The target is Mediator of RNA polymerase II transcription subunit 8, from Sordariales.

Target sequence: MASNHPTQAQPAKDSAQQEEEKLEDALYHLNQLHLQLRRLRSALPRMLEPLNTKQPSPEAMYAAFMQSVDSTTKELGSFRDALGSPETKAIWNRVNASQKRDPKGIKQWRAVDDPFWGDPDRKRMKTE

Starting minibinder sequence: RREAEELAREARSLKDELKEAENEALDKFYKNYGDEDDDAADIYKMFKKTFGKLYDDVDEILEELEEEEERERRRRRRRR

In silico complex, binder last:
Amino acid sequence: MASNHPTQAQPAKDSAQQEEEKLEDALYHLNQLHLQLRRLRSALPRMLEPLNTKQPSPEAMYAAFMQSVDSTTKELGSFRDALGSPETKAIWNRVNASQKRDPKGIKQWRAVDDPFWGDPDRKRMKTE
Amino acid sequence: RREAEELAREARSLKDELKEAENEALDKFYKNYGDEDDDAADIYKMFKKTFGKLYDDVDEILEELEEEEERERRRRRRRR
Repeated sequence: MASNHPTQAQPAKDSAQQEEEKLEDALYHLNQLHLQLRRLRSALPRMLEPLNTKQPSPEAMYAAFMQSVDSTTKELGSFRDALGSPETKAIWNRVNASQKRDPKGIKQWRAVDDPFWGDPDRKRMKTE
Repeated sequence: RREAEELAREARSLKDELKEAENEALDKFYKNYGDEDDDAADIYKMFKKTFGKLYDDVDEILEELEEEEERERRRRRRRR
């Protein structure tokens, strides 16, 4: 029922500006994925902390471990959801297509040339 | 593009750290409860099952990132 909505999307007025906005959104999204992955790496030692505490029984030790596992599993699930999201897959597809068409002009970009790389508080440019 | 390579490298590090975490958790469990009865064996299985689920999730993530990394490497090699 919601099909046939975008039949004749006219081309953007300035493809260079549109490409720049998409690049900023993609970098922001990849940066968030990067930060989530770093958080997951930090969560592993914390997941083991209950095992460093003496427990009165094996069942008590497992119960404490399962509580920390629940937290880690939720973080891992959030990362999997973000990695498999339509936005992430569109970013990968767009990068691959862009490299195929213009492999030199885009590939000379480096992370140090982007002042927003690694900034978790960066406000997004999109309207929502 | 290099972002896929960085993510894959970090995911591989996560997998290695998860393997070390599993070994450490099992070692600590053994030291505290040793070669006890079937209750300890059941809980040992639950630890391995839990880590197995975590491995499956991490492996799926790593496979996606490694596929993207490999596509980028292939394109770089085909500069001719």

All structures and outcomes described here are computed predictions rather than measurements.

With Ser13Leu in place, the binder is predicted to bind the target better. Ser13, in the binder's first helix, rests against target Arg41, and leucine keeps that contact. Its larger nonpolar side chain may cover the hydrocarbon stem of the arginine more fully. Elsewhere, binder Glu10 gains a salt bridge with target Arg38, while binder Glu3 loses touch with target Trp117. This mutant becomes the reference, the best design so far, on which further mutations are made and judged.

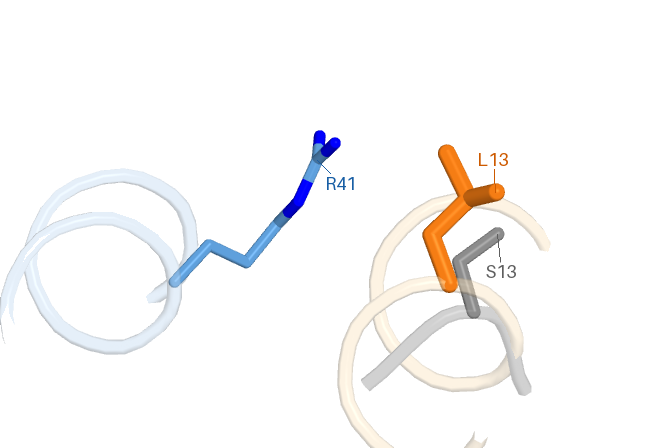
Ser13Leu beside target Arg41, with the old side chain in gray, the new one in orange and the target in blue. Here and below, any dashes link polar atoms that lie close in one sampled model; only those that persist from model to model count as bonds in the text.

The Tyr33Gln mutation is computed to weaken binding. Tyr33, in the binder's first helix, hydrogen bonds to the backbone of target Gln55 and Ser57 and lies against Ser57, Pro58 and Met61, where a target loop meets a helix. The mutant cannot be placed reliably on the target, so its contacts are unknown. Glutamine can form hydrogen bonds, but probably cannot replace the broad ring. The reference keeps tyrosine.

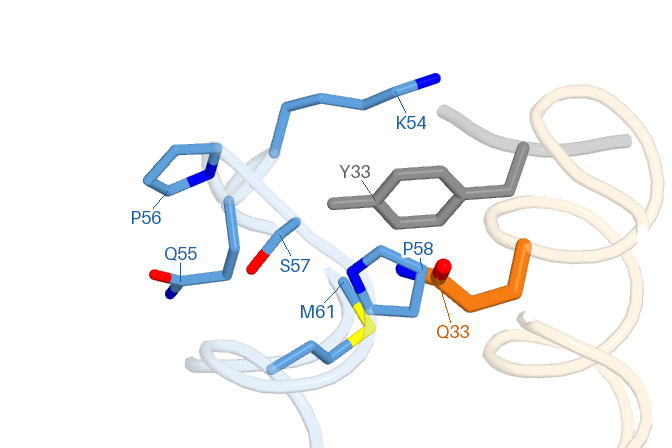
Tyr33Gln with target Gln55, Ser57, Pro58 and Met61.

The Glu68Thr change seems to hurt predicted binding. In the reference, Glu68 reaches from the binder's second helix to lean on target Trp92. Threonine is shorter and branches close to the backbone, so it may both fall short of the ring and suit the helix less well. The mutant's pose is too uncertain to test either idea, and Glu68 stays.

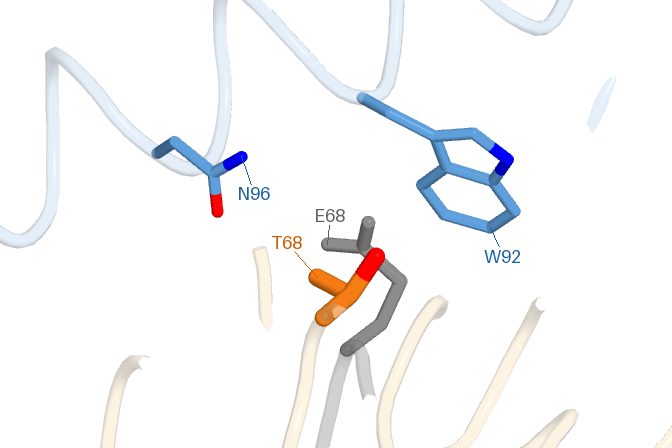
Glu68Thr near target Trp92 and Asn96.

The Lys28Met mutant is expected to bind less strongly than the reference. Lys28, in the binder's first helix, packs against target Leu51 and hydrogen bonds to target Asn52. Methionine offers a similarly long, flexible chain but has no amino group to donate that bond. This loss is a plausible cause, though no dependable pose emerges to confirm it. The mutation is dropped.

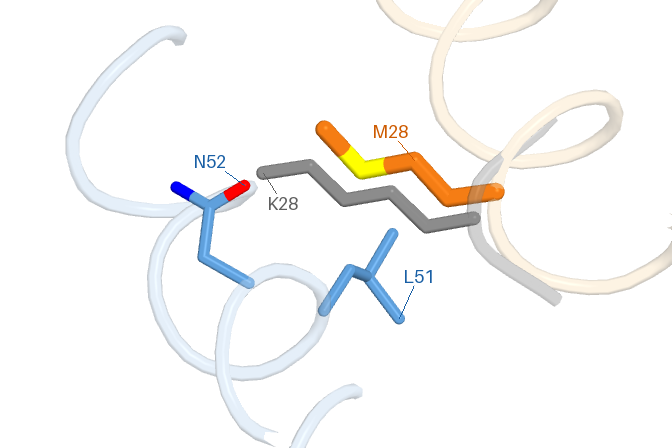
Lys28Met alongside target Leu51 and Asn52.

With Glu10Asp in place, modelled binding is about the same. Glu10, in the binder's first helix, hydrogen bonds to target His34, packs against His34 and Leu37, and forms salt bridges with Arg38 and Arg41. Aspartate preserves all of these, which suggests that a carboxylate on a shorter chain still reaches this basic patch. With no clear gain, the reference retains Glu10.

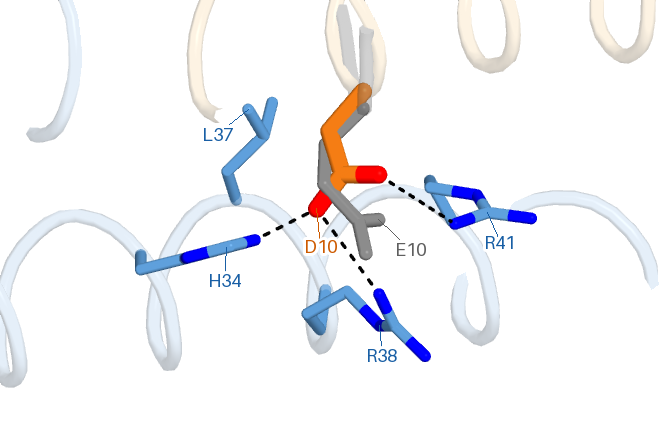
Glu10Asp among target His34, Leu37, Arg38 and Arg41.

The calculations predict that Arg71Trp weakens binding. Arg71, in the binder's second helix, only grazes target Asn96, and the mutant has no trustworthy placement, so the contacts do not explain the result. A lightly engaged position is not necessarily free to accept a bulky aromatic ring in place of a flexible, charged chain. Arginine is kept.

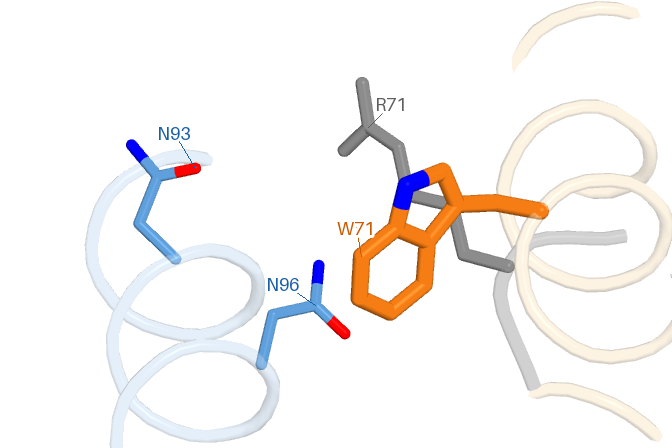
Arg71Trp near target Asn93 and Asn96, with the mutant laid onto the reference pose.

The Tyr33Leu change appears to harm predicted binding. Leucine keeps some hydrophobic bulk at the first-helix position facing target Pro58 and Met61, but its side chain cannot hydrogen bond to the backbone of Gln55 or Ser57. As with glutamine, the complex is not modelled with confidence. Neither polarity nor hydrophobicity alone seems enough here, and the reference is unchanged.

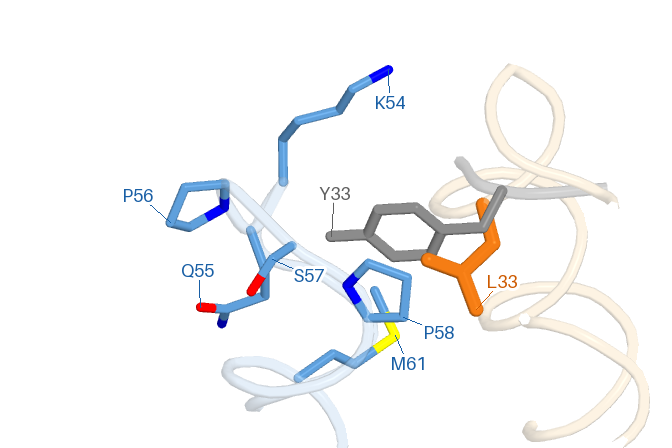
Tyr33Leu with the target stretch from Lys54 to Pro58, and Met61.

The Leu14Ala mutant is predicted to bind less tightly than the reference. Leu14, in the binder's first helix, nestles against target Leu40, Arg41 and Leu44. Cutting it back to a methyl group probably leaves a gap against this largely nonpolar surface, although the mutant's arrangement on the target remains unresolved. Leu14 is retained.

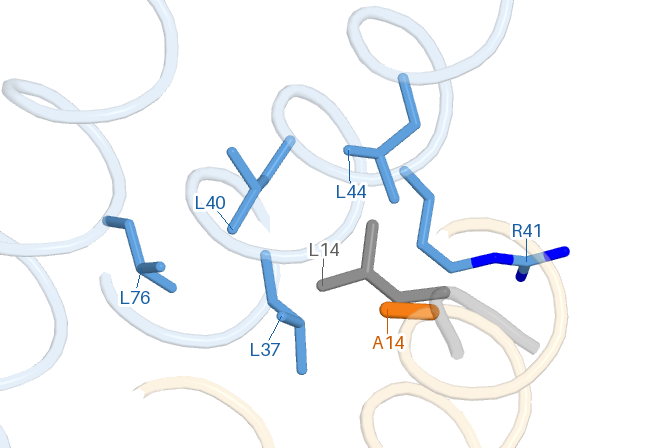
Leu14Ala facing target Leu37, Leu40, Arg41, Leu44 and Leu76.

With Ala21Phe in place, the binder is expected to bind worse. Ala21, in the binder's first helix, already touches target Leu48 with just its methyl group. That suggests a close approach with little room for a phenyl ring, even beside a hydrophobic partner. Crowding is only an inference, because the mutant yields no reliable complex. The reference keeps alanine.

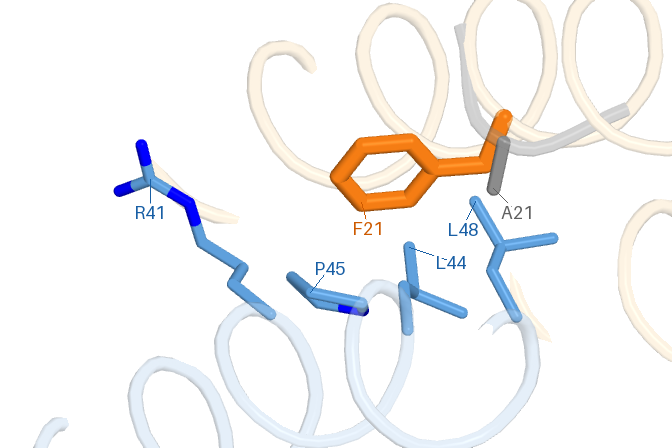
Ala21Phe near target Leu44, Pro45 and Leu48.

The Arg75Ala mutation is computed to leave binding essentially unchanged. Arg75, near the end of the binder's second helix, hydrogen bonds to target Asn96 and Gln99 and packs against Gln99. Alanine merely brushes Gln99, while far away binder Asn32 gains a contact with target Lys54. The lost hydrogen bonds may be worth little because water can satisfy polar groups at the edge of an interface. The mutation is not carried forward.

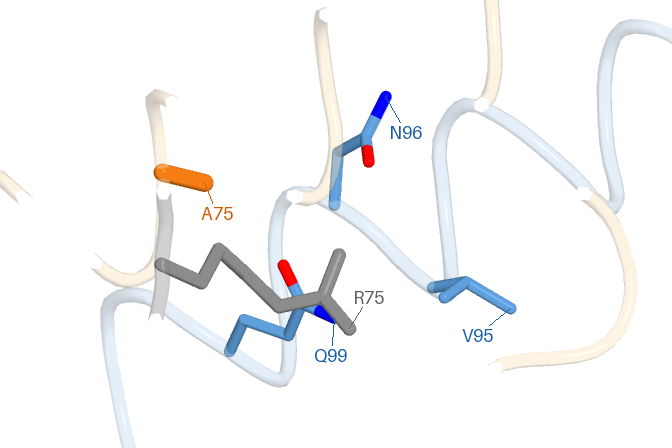
Arg75Ala beside target Val95, Asn96 and Gln99.

The Tyr33Asn change looks detrimental to modelled binding. Asparagine is polar and much smaller than tyrosine, so it is unlikely to reach from the first helix to the backbone of target Gln55 and Ser57 while also covering Pro58 and Met61. Again the pose is uncertain. Together, the glutamine, leucine and asparagine mutants suggest that this site favors tyrosine's combination of reach, flat ring and hydroxyl group. Tyr33 stays.

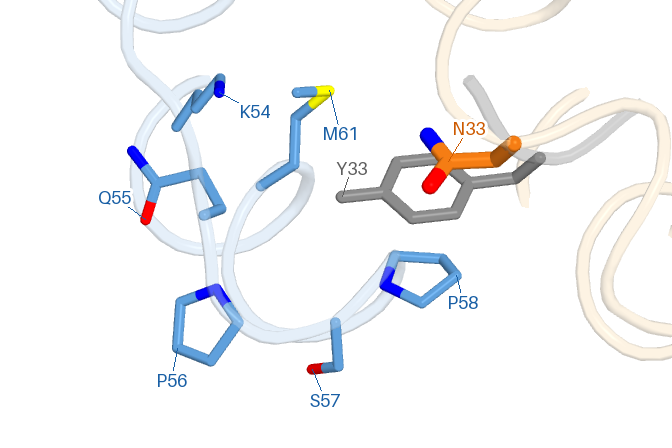
Tyr33Asn with target Gln55, Pro56, Ser57, Pro58 and Met61.

The Ile61Leu mutant has weaker predicted binding than the reference. Ile61, in the binder's second helix, sits against target Phe79 and Arg80. Leucine has the same size and similar hydrophobicity but branches one carbon farther out, so shape may be what matters. Without a credible pose for the mutant, the contacts cannot settle this. Isoleucine remains.

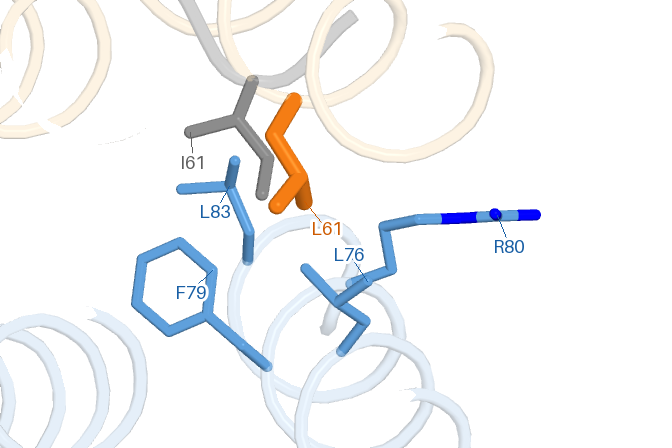
Ile61Leu among target Leu76, Phe79, Arg80 and Leu83.

With Ala4Phe in place, computed binding is worse. Ala4, at the beginning of the binder's first helix, lies against target Trp92, which also contacts binder Leu7 and Glu68. Aromatic rings can stack favorably, but only with enough space and the proper angle, and this tryptophan may already be hemmed in. The prediction leaves the mutant's position in doubt, and the mutation is set aside.

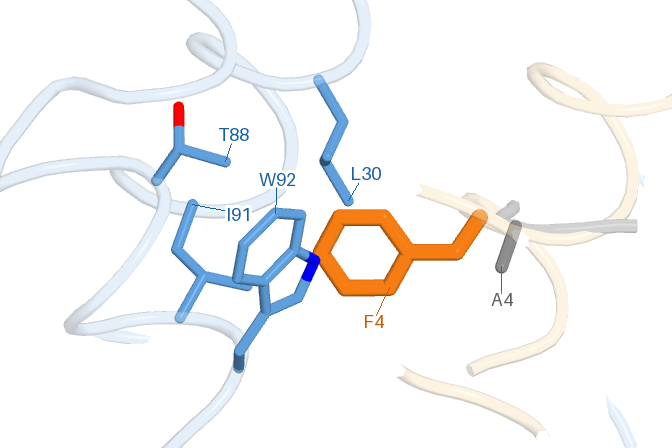
Ala4Phe near target Leu30, Thr88, Ile91 and Trp92.

The calculations predict that Glu17Asp strengthens binding by a large margin. Glu17, in the binder's first helix, both packs against target Arg41 and forms a salt bridge with it. Aspartate keeps the salt bridge and gives up the packing. Meanwhile, binder Glu10 gains packing against target Arg38 and Arg41, and binder Tyr33 against target Lys54. The shorter acid has less flexibility to lose on binding and may hold Arg41 where neighboring side chains fit it better, though the contacts alone do not explain so large a gain. This mutant, carrying Ser13Leu and Glu17Asp, becomes the reference.

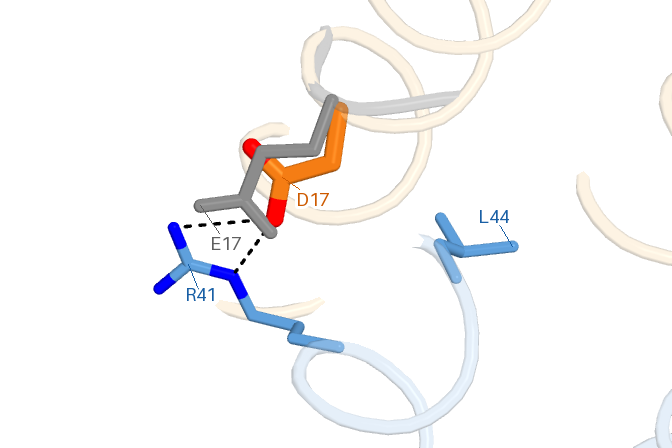
Glu17Asp beside target Arg41 and Leu44.

The Phe47Met change seems to reduce predicted binding. Phe47, in the binder's second helix, spreads its ring across target Leu51, Tyr62 and Phe65, whereas methionine touches only Tyr62. Binder Phe29 gains a contact with target Met61, but binder Tyr33 parts from target Lys54 and binder Arg75 loses its hydrogen bond to target Asn96. A slender chain probably fills this aromatic patch less well than a ring does, and Phe47 is kept.

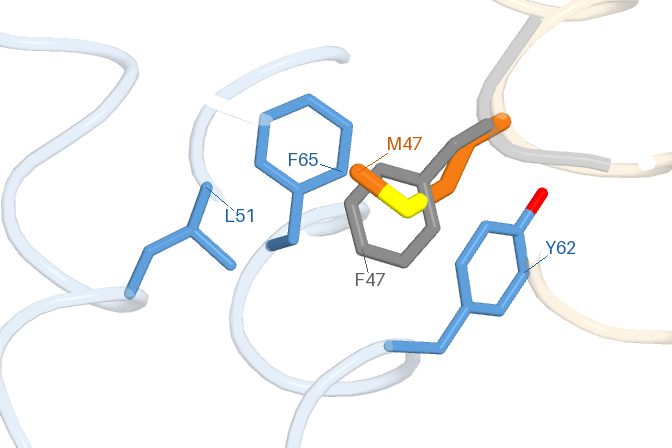
Phe47Met facing target Leu51, Tyr62 and Phe65.

The Asn32Gln mutant is expected to bind more strongly than the reference. Asn32, in the binder's first helix, touches target Lys54 and Met61. Glutamine keeps only the Met61 contact, and binder Tyr33 also lets go of Lys54. In exchange, binder Phe29 and Phe47 both come against Met61, and binder Asp57 meets target Leu76. The benefit may therefore be indirect, with the longer amide allowing nearby rings to close around the methionine. The mutation is carried forward.

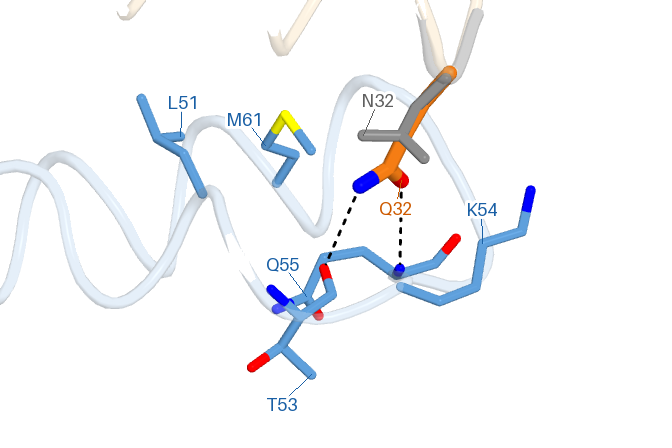
Asn32Gln near target Leu51, Lys54 and Met61, with the previous binder laid onto the new pose.

The best design overall combines Ser13Leu, Glu17Asp and Asn32Gln. It is predicted to bind far better than the starting minibinder, and its interface is modelled with confidence.

Final sequence: RREAEELAREARLLKDDLKEAENEALDKFYKQYGDEDDDAADIYKMFKKTFGKLYDDVDEILEELEEEEERERRRRRRRR

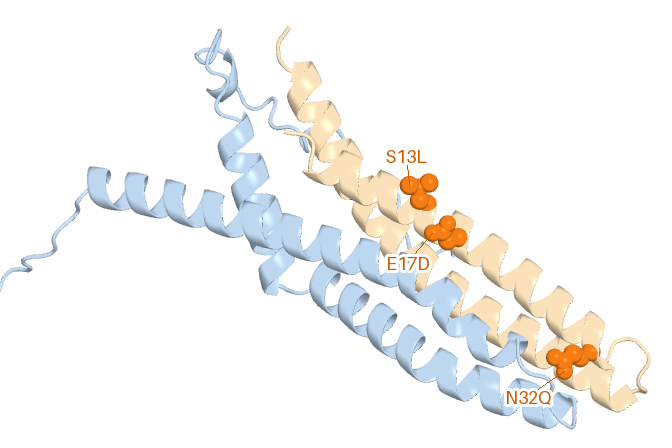
The whole final complex, with the target in pale blue, the binder in pale orange and the side chains of binder Leu13, Asp17 and Gln32 as orange spheres.

Against this target, the predictions favor a pair of helices with well-placed acids beside a closely fitted hydrophobic face. Around target Arg38 and Arg41, they favor either glutamate or aspartate at binder position 10, leucine over serine at 13 and, most strongly, aspartate over glutamate at 17. Around target Pro58, Met61 and the adjoining loop, they favor glutamine at binder position 32 and tyrosine at 33, with Lys28 supplying a hydrogen bond to target Asn52.

The modelled hydrophobic face relies on binder Leu14 against target Leu40 and Leu44, binder Phe47 against target Leu51, Met61, Tyr62 and Phe65, and binder Ile61 against target Phe79. Alanine suits binder positions 4 and 21, and glutamate is preferred to threonine at 68, beside target Trp92. Binder position 75 tolerates alanine despite the lost hydrogen bonds.

The predictions argue against adding large aromatic rings at binder positions 4, 21 or 71, trimming Leu14, removing the ring of Tyr33 or Phe47, or taking the amino group from Lys28. They also advise against assuming that a conservative mutation is neutral: moving a branch at position 61 weakens computed binding, while removing a single methylene at 17 or adding one at 32 strengthens it.